The target is a y4mF family transcriptional regulator from Mycobacteriales, possibly one domain of it.

Target sequence: MSRPQPRRRARARRGPLLEFGSFLVDRRIALGLTQLDVAELADVGLSSVRALEGGHDSPTLAVTLRVLDALGLTLVSLTGTAADAITGRAARVRPAQEVDDEQLA

Starting minibinder: SNAIADAFVQLFRSQGMNAEFLRSFEARDPRGREAEYYLFRLSWPGEDSDFYLYLANDGEPDAEEIRRRRRH

The two are predicted to dock like this:
């Protein structure tokens, strides 16, 4: 029984969030950032950025939100309960203070 | 073209939520900078209450923080 030669990681297949991953790539490139830049700004592992851009859902929502924040996309909630319901983890959501009530309605 | 709205709807739905993009608008963030906001209506399947979530598109990451980390 022969062993297969070394291959790339077993999960070479693109993930289920390809549209989201492609959006992340496009946004990062438009901002002139490398994947390492994003990882450092978000304080996450480079492998997490690569996984998200490949459309994988293996990174936690908390990690995903930190990457989005590094790309200038910040999730804001009206209450802490809404933040907990979405993140489910330790992620923090910036309040929507200073937003005009007319714009919120 | 609502690429941001589409991406976030996909993200929320991947978490098992019902998600709908409602509208976008401009408003000032707490530091007085204009930002683009996106409003979503979300709910968990089997629950009767909706909740609302805002996404702020601030446009740029903190370039000074990136430079500071790179001078390491």
């Amino acid at each position: 029984m022969s062993r297969p030669q070394p291959r790339r990681r077993a999960r070479a297949r693109r993930g289920p969030l390809l549209e989201f991953g492609s959006f992340l790539v496009d946004r990062r490139i438009a901002l002139g950032l490398t994947q390492l830049d994003v990882a450092e700004l978000a304080d996450v592992g480079l492998s997490s950025v690569r996984a998200l851009e490949g459309g994988h859902d293996s990174p936690t929502l908390a990690v995903t939100l930190r990457v989005l924040d590094a790309l200038g996309l910040t999730l804001v909630s009206l209450t802490g309960t809404a933040a907990d319901a979405i993140t489910g983890r330790a992620a923090r959501v910036r309040p929507a203070q200073e937003v005009d009530d007319e714009q919120l309605a | 073209s609502n690429a941001i709205a589409d991406a976030f709807v996909q993200l929320f739905r991947s978490q098992g939520m019902n998600a709908e993009f409602l509208r976008s608008f401009e408003a000032r963030d707490p530091r007085g900078r204009e930002a683009e906001y996106y409003l979503f209506r979300l709910s968990w399947p089997g629950e009767d209450s909706d909740f609302y979530l805002y996404l702020a598109n601030d446009g740029e990451p903190d370039a000074e923080e990136i430079r500071r980390r790179r001078r390491h």

All structures and binding effects here are computed rather than measured, and would need confirming by experiment.

## Mutant 1

What does E26I+Y54L do in the binder's first and third strands? Predicted binding is improved, making this the running best. Binder L54 keeps the tyrosine's backbone hydrogen bond to target V76 and its packing on L78, but no longer packs against V76. Binder I26 only grazes target P95, where glutamate had no steady contact. The pose shifts, and binder Y52 gains a backbone bond to target L78. This longer strand pairing may help, though neither substitution can be credited alone.

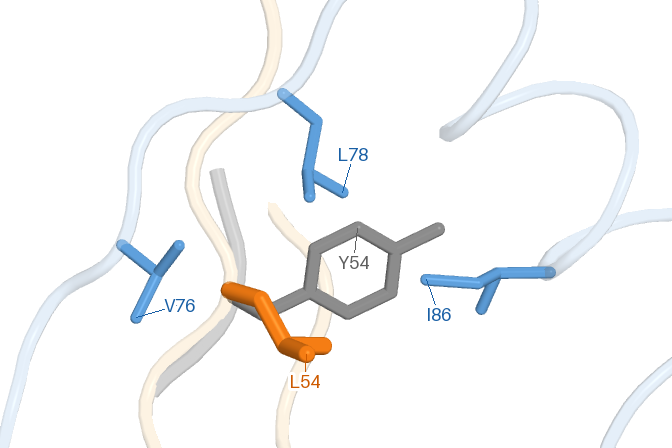
Y54L near target V76, L78 and I86, with the old binder laid onto the new pose, the old side chain gray, the new one orange and target residues blue. Here and below, any dashes link polar atoms that lie close in one sampled model; some don't hold up in repeat predictions, and the text doesn't count them.

## Mutant 2

How does N57M+P61A, in the third strand and second helix, fare? It comes out ahead in the prediction and is carried forward. Binder M57 trades asparagine's hydrogen bond to target R27 for packing against it, still touching L73. Binder A61 gives up proline's packing on target L31 and L71. In the shifted pose, binder D58's backbone bonds to target R27, so the arginine keeps a polar partner while its hydrocarbon stem gains a nonpolar neighbour, a plausible benefit.

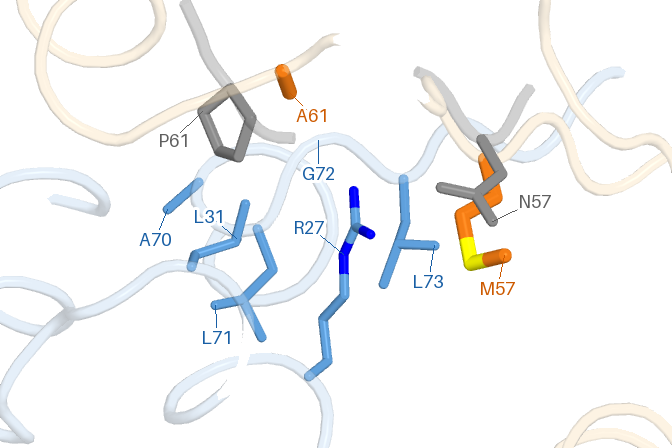
N57M+P61A among target R27, L31 and A70 to L73.

## Mutant 3

What follows from A7Y+D62M, one substitution in each helix? Predicted binding is greatly reduced, and no reliable pose emerges. Binder A7 normally nestles against target F20 and F23, whereas binder D62 only brushes target L31. Crowding by the much larger tyrosine is the likelier cause.

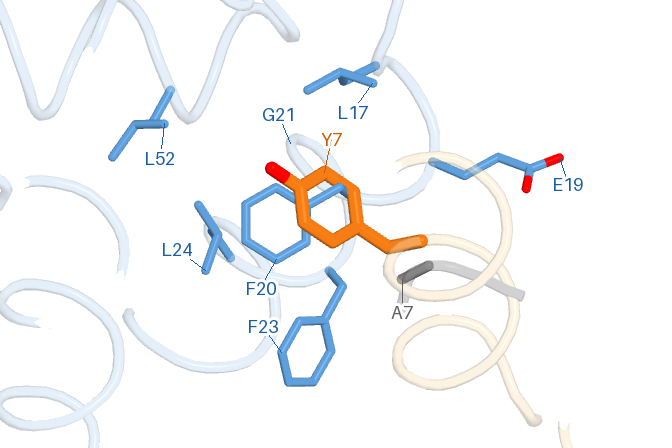
A7Y laid onto the earlier pose, near target F20 and F23.

## Mutant 4

Where does L55S+D62I leave the design? It falls far behind in the prediction, without a trustworthy pose. Binder L55 in the third strand rests on target L73 and L75, a greasy patch that a small polar serine would cover poorly. That probably matters more than changing the peripheral binder D62.

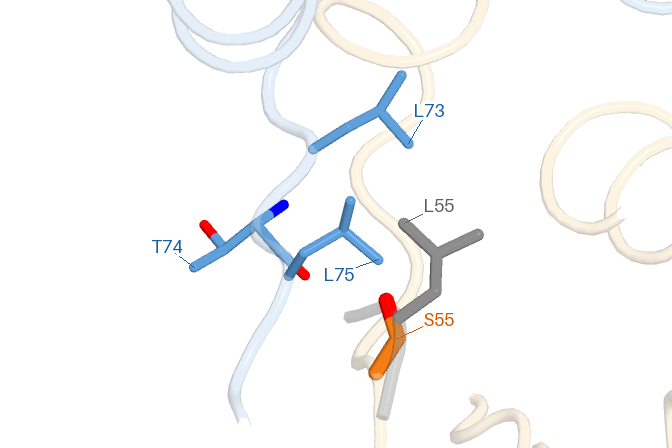
L55S laid onto the earlier pose, beside target L73, T74 and L75.

## Mutant 5

What happens with L11I+A56P? Predicted binding is sharply reduced, and the binder cannot be placed with confidence. Binder A56 shares a backbone hydrogen bond with target T74, and proline, lacking an amide hydrogen, may break this pairing. Isoleucine could also disturb the fit of binder position 11 against target F20.

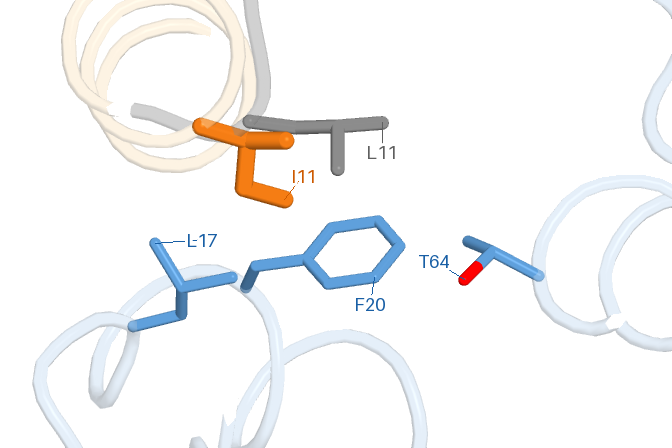
L11I laid onto the earlier pose, near target L17, F20 and T64.

## Mutant 6

How do two nonpolar substitutions in the helices, Q10I+R70M, compare with the running best? They come out far behind in the prediction. Binder Q10 hydrogen bonds to the target backbone at P16, L18, E19 and F20, whereas isoleucine merely leans on L17. Binder M70 still touches target L41 but loses arginine's bond to its backbone and the salt bridge to D69. Nonpolar packing apparently cannot replace the lost polar contacts.

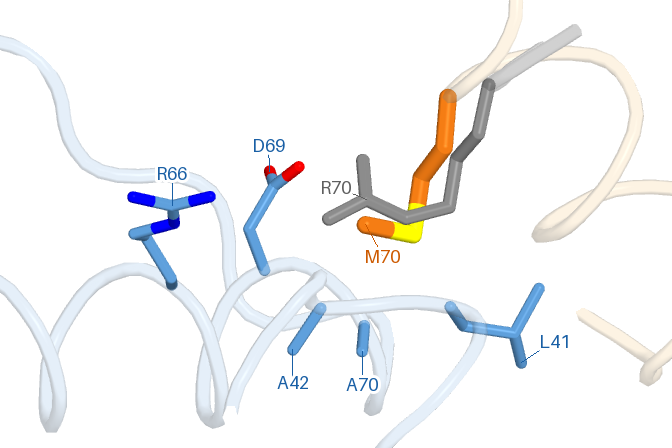
R70M near target L41, D69 and A70.

## Mutant 7

What is the effect of L53Y+L54F, adjacent aromatics in the third strand? Predicted binding is reduced. Binder position 53 still meets target S77, and position 54 still bonds to target V76 and lies against L78. These unchanged contacts do not explain the decline.

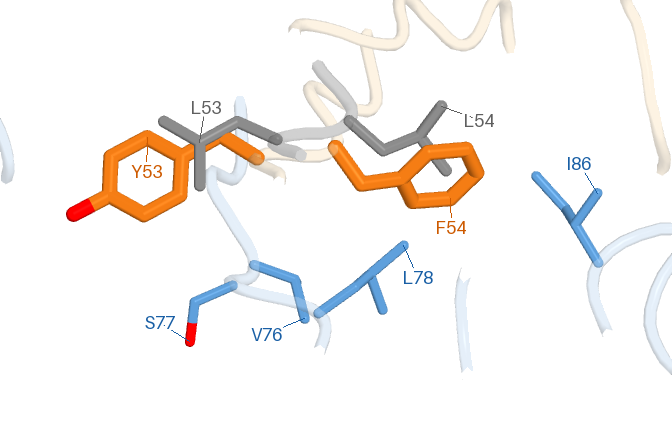
L53Y+L54F beside target V76, S77, L78 and I86.

## Mutant 8

What comes of D58E+R70K, which preserves both charges? Predicted binding is essentially unchanged, so the running best stays. Binder E58 retains the bonds to target R27 and G72, as expected for contacts made through its backbone. Binder K70 touches target L41 without arginine's hydrogen bond or salt bridge. Those links seem dispensable, which points toward Q10I as the costlier half of mutant 6.

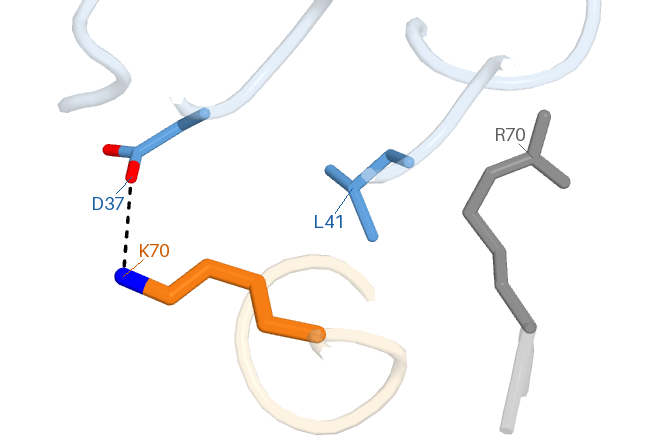
R70K near target D37 and L41, with the old binder laid onto the new pose.

## Mutant 9

How does the design respond to R23V+D62T? It comes out about level in the prediction, and neither substitution is kept. In the first strand, binder V23 meets target A90, where arginine skimmed T87. Binder T62 loses a faint contact with target L31. Neither position appears to contribute much in this pose.

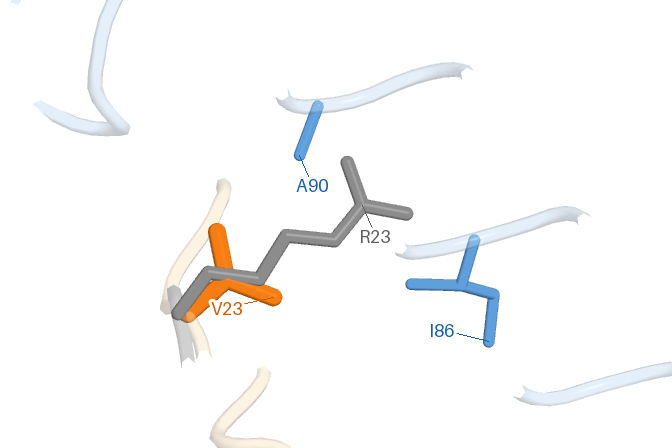
R23V near target I86 and A90, with the old binder laid onto the new pose.

## Mutant 10

What does Q10Y+A56G bring? Predicted binding is greatly reduced. The pose shifts, and binder Y10 lies against target P16 and L17 and bonds to target D57, but glutamine's bonds to the target backbone are gone. Binder G56 still pairs with target T74, although glycine's flexibility may loosen the strand. Both could contribute.

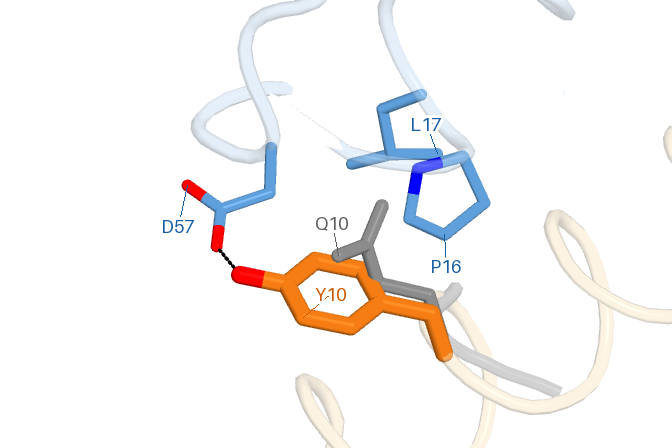
Q10Y near target P16, L17 and D57, with the old binder laid onto the new pose.

## Mutant 11

What if L54E+M57S makes the third strand more polar? The mutant lands far behind in the prediction. Binder E54 gains hydrogen bonds to target S77, and binder S57 bonds to target R27, but their packing on target L78 and L73 disappears as the pose shifts. Exposed hydrogen bonds compete with water and may be poor compensation for uncovering those leucines.

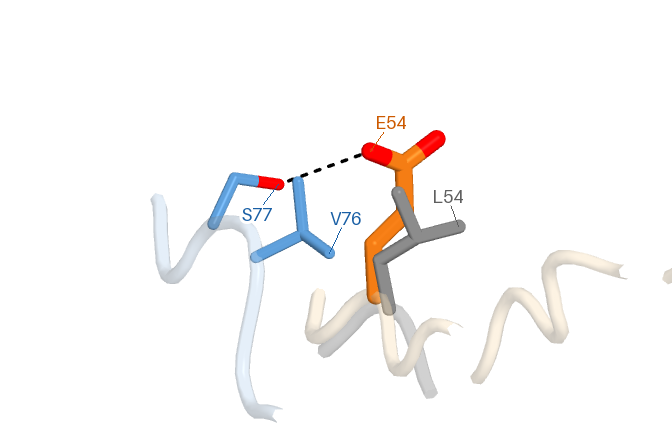
L54E beside target V76 and S77, with the old binder laid onto the new pose.

## Mutant 12

What does M57V do by itself? Predicted binding is about the same, and methionine stays. Binder V57 stops packing against target R27 but keeps L73, suggesting that nonpolar contact with the leucine is sufficient here.

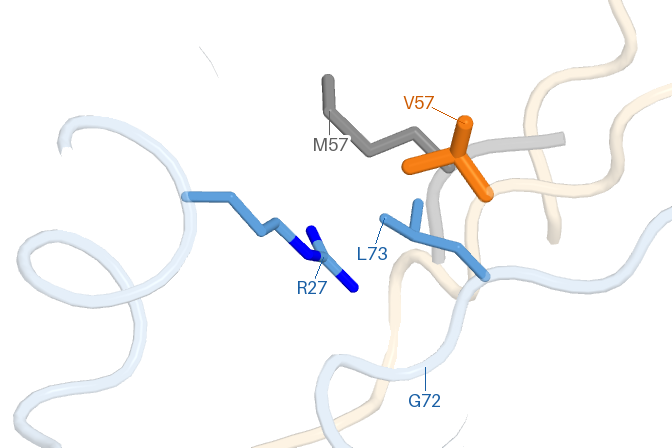
M57V beside target R27, G72 and L73.

## Mutant 13

How does A7F+R70L turn out? It comes out far behind in the prediction. Binder F7 reaches target P16, L17, P59 and T64, but leaves F23, and binder F8 loses that ring too. Binder L70 packs against target D37 and L41 without arginine's polar links. As with A7Y, a bulky ring probably stops the first helix from seating as before, whatever new contacts it makes.

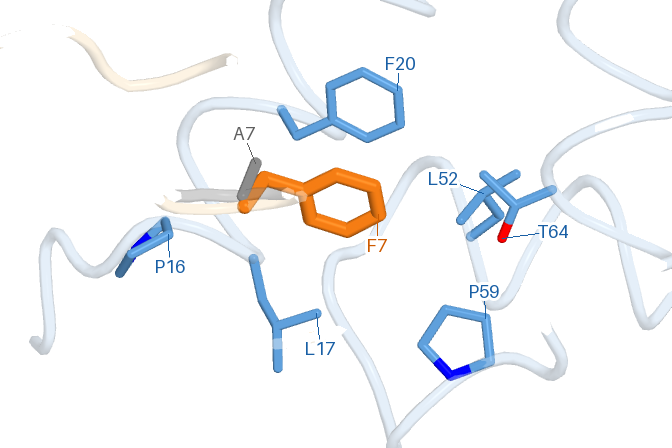
A7F among target P16, L17, F20, P59 and T64, with the old binder laid onto the new pose.

## Mutant 14

What results from trimming two side chains with A56G+I66V? Predicted binding is reduced. Binder G56 keeps its bond to target T74, and binder V66 still meets target L31 and L41. However, the pose shifts and binder D58 loses its backbone bond to target G72, possibly because a more flexible strand frays at its end.

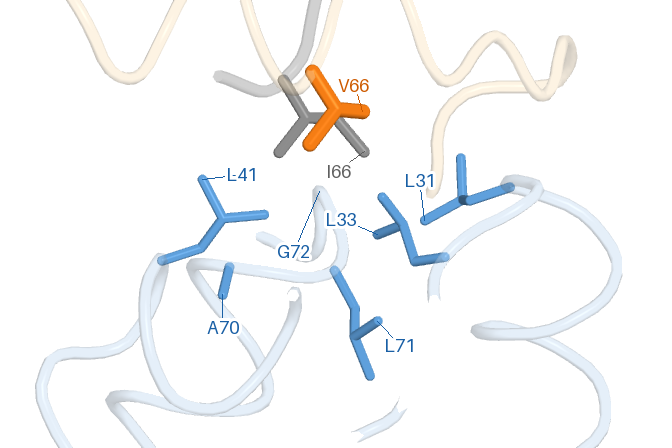
I66V near target L31, L33 and L41.

## Mutant 15

Where does Q10R+R70W stand? Predicted binding is greatly reduced, with no dependable pose to inspect. Arginine is polar, but may be too long to reproduce binder Q10's bonds to the target backbone. Tryptophan might also fit poorly beside target L41, and the two effects cannot be separated.

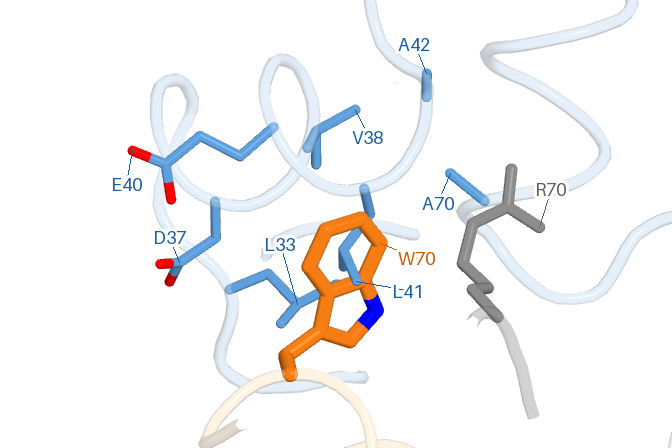
R70W laid onto the earlier pose, near target L33, D37 and L41.

## Mutant 16

What does L11V alone do to the first helix? It puts the mutant behind in the prediction. Binder V11 still touches target F20, but the pose shifts, separating binder A7 from target F23 and costing binder Q10 its contacts with target P16 and L17. A beta-branched side chain, which isoleucine also has, may suit this helical site less well than leucine.

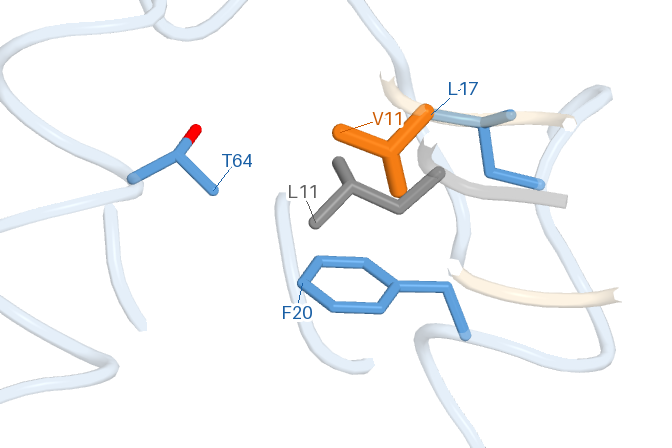
L11V near target L17, F20 and T64.

## Mutant 17

How does Y52H+L54V play out in the third strand? Predicted binding is roughly unchanged, leaving the running best in place. The backbone bonds to target L78 and V76 survive a shift in pose, and both new side chains lie against L78. Valine seems able to do leucine's job at binder position 54.

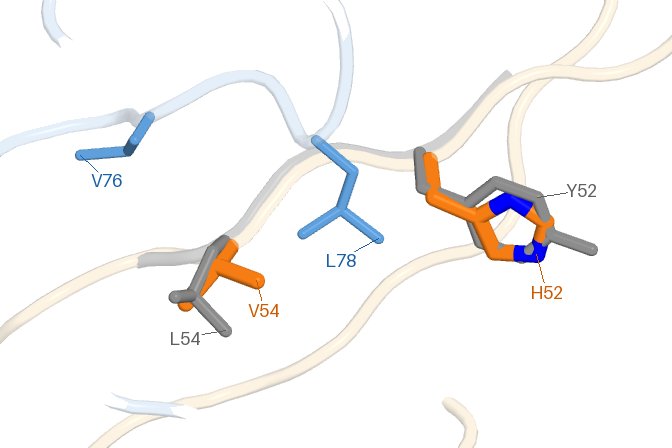
Y52H+L54V beside target V76 and L78, with the old binder laid onto the new pose.

## Mutant 18

What happens when A56K puts a charge in the third strand? Predicted binding is improved, and this becomes the running best. Binder K56 keeps alanine's backbone bond to target T74 and adds no contact of its own. The pose shifts, with binder R67 gaining bonds to the backbone of target A30 and L31 while binder A63 and I66 lose packing. The benefit may be indirect, as the contacts do not show how lysine produces it.

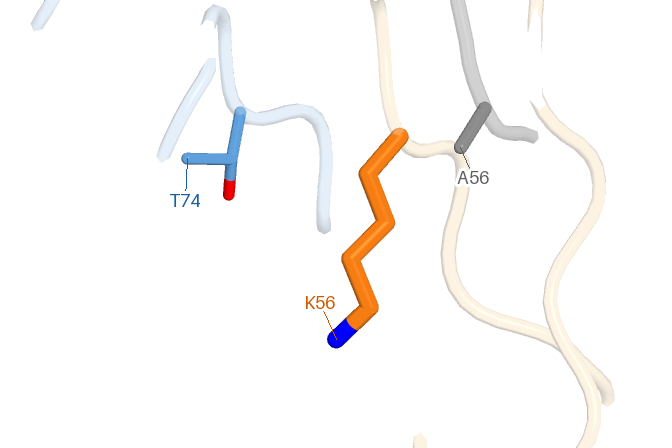
A56K beside target T74.

## Mutant 19

What is the result of L22V+Y52F? It comes out about even in the prediction and is not adopted. In the first strand, binder V22 loses leucine's contact with target T87. Binder F52 keeps the backbone bond to target L78 and packing on A83, but leaves G80. Neither lost contact appears essential.

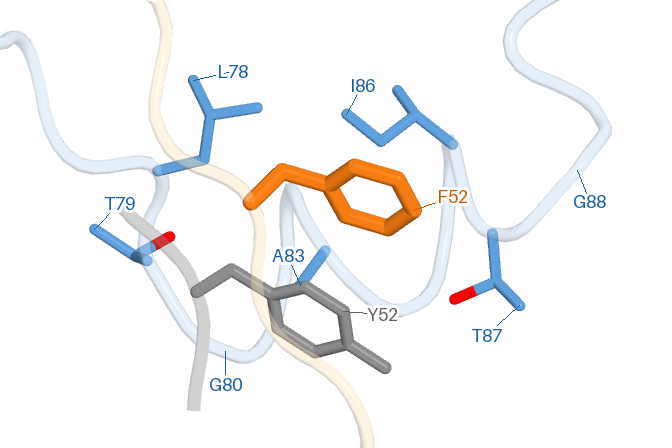
Y52F near target L78, G80 and A83.

The overall best is mutant 18, which carries E26I+Y54L+A56K+N57M+P61A. It comes out far ahead of the starting design in the prediction, with a confidently modelled interface.

Final sequence: SNAIADAFVQLFRSQGMNAEFLRSFIARDPRGREAEYYLFRLSWPGEDSDFYLLLKMDGEADAEEIRRRRRH

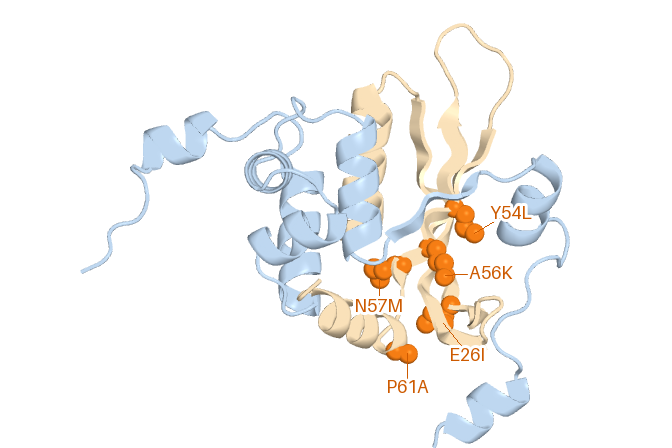
The final complex, with the target pale blue, the binder pale orange and side chains that differ from the start as orange spheres.

For this target, the predictions favor a binder strand whose positions 52, 54, 56 and 58 pair with the backbone of target L78, V76, T74 and G72. They favor nonpolar, nonaromatic side chains over the neighbouring target leucines: leucine or valine at binder position 54, leucine at 55, and methionine or valine at 57. Lysine does best among the residues tried at 56.

In the binder's first helix, they favor a small A7 and nonpolar F8 and L11 against the patch formed by target F20 and F23, with binder Q10 bonding to the nearby target backbone. Binder positions 22, 23, 52, 58 and 62 tolerate some change, and 70 accepts arginine or lysine.

The predictions discourage aromatics at binder position 7, replacing Q10, beta-branching at 11, proline or glycine at 56, and polar residues at 54, 55 or 57. Apart from L11V, these warnings rest on paired substitutions, so the blame on any one position remains an inference.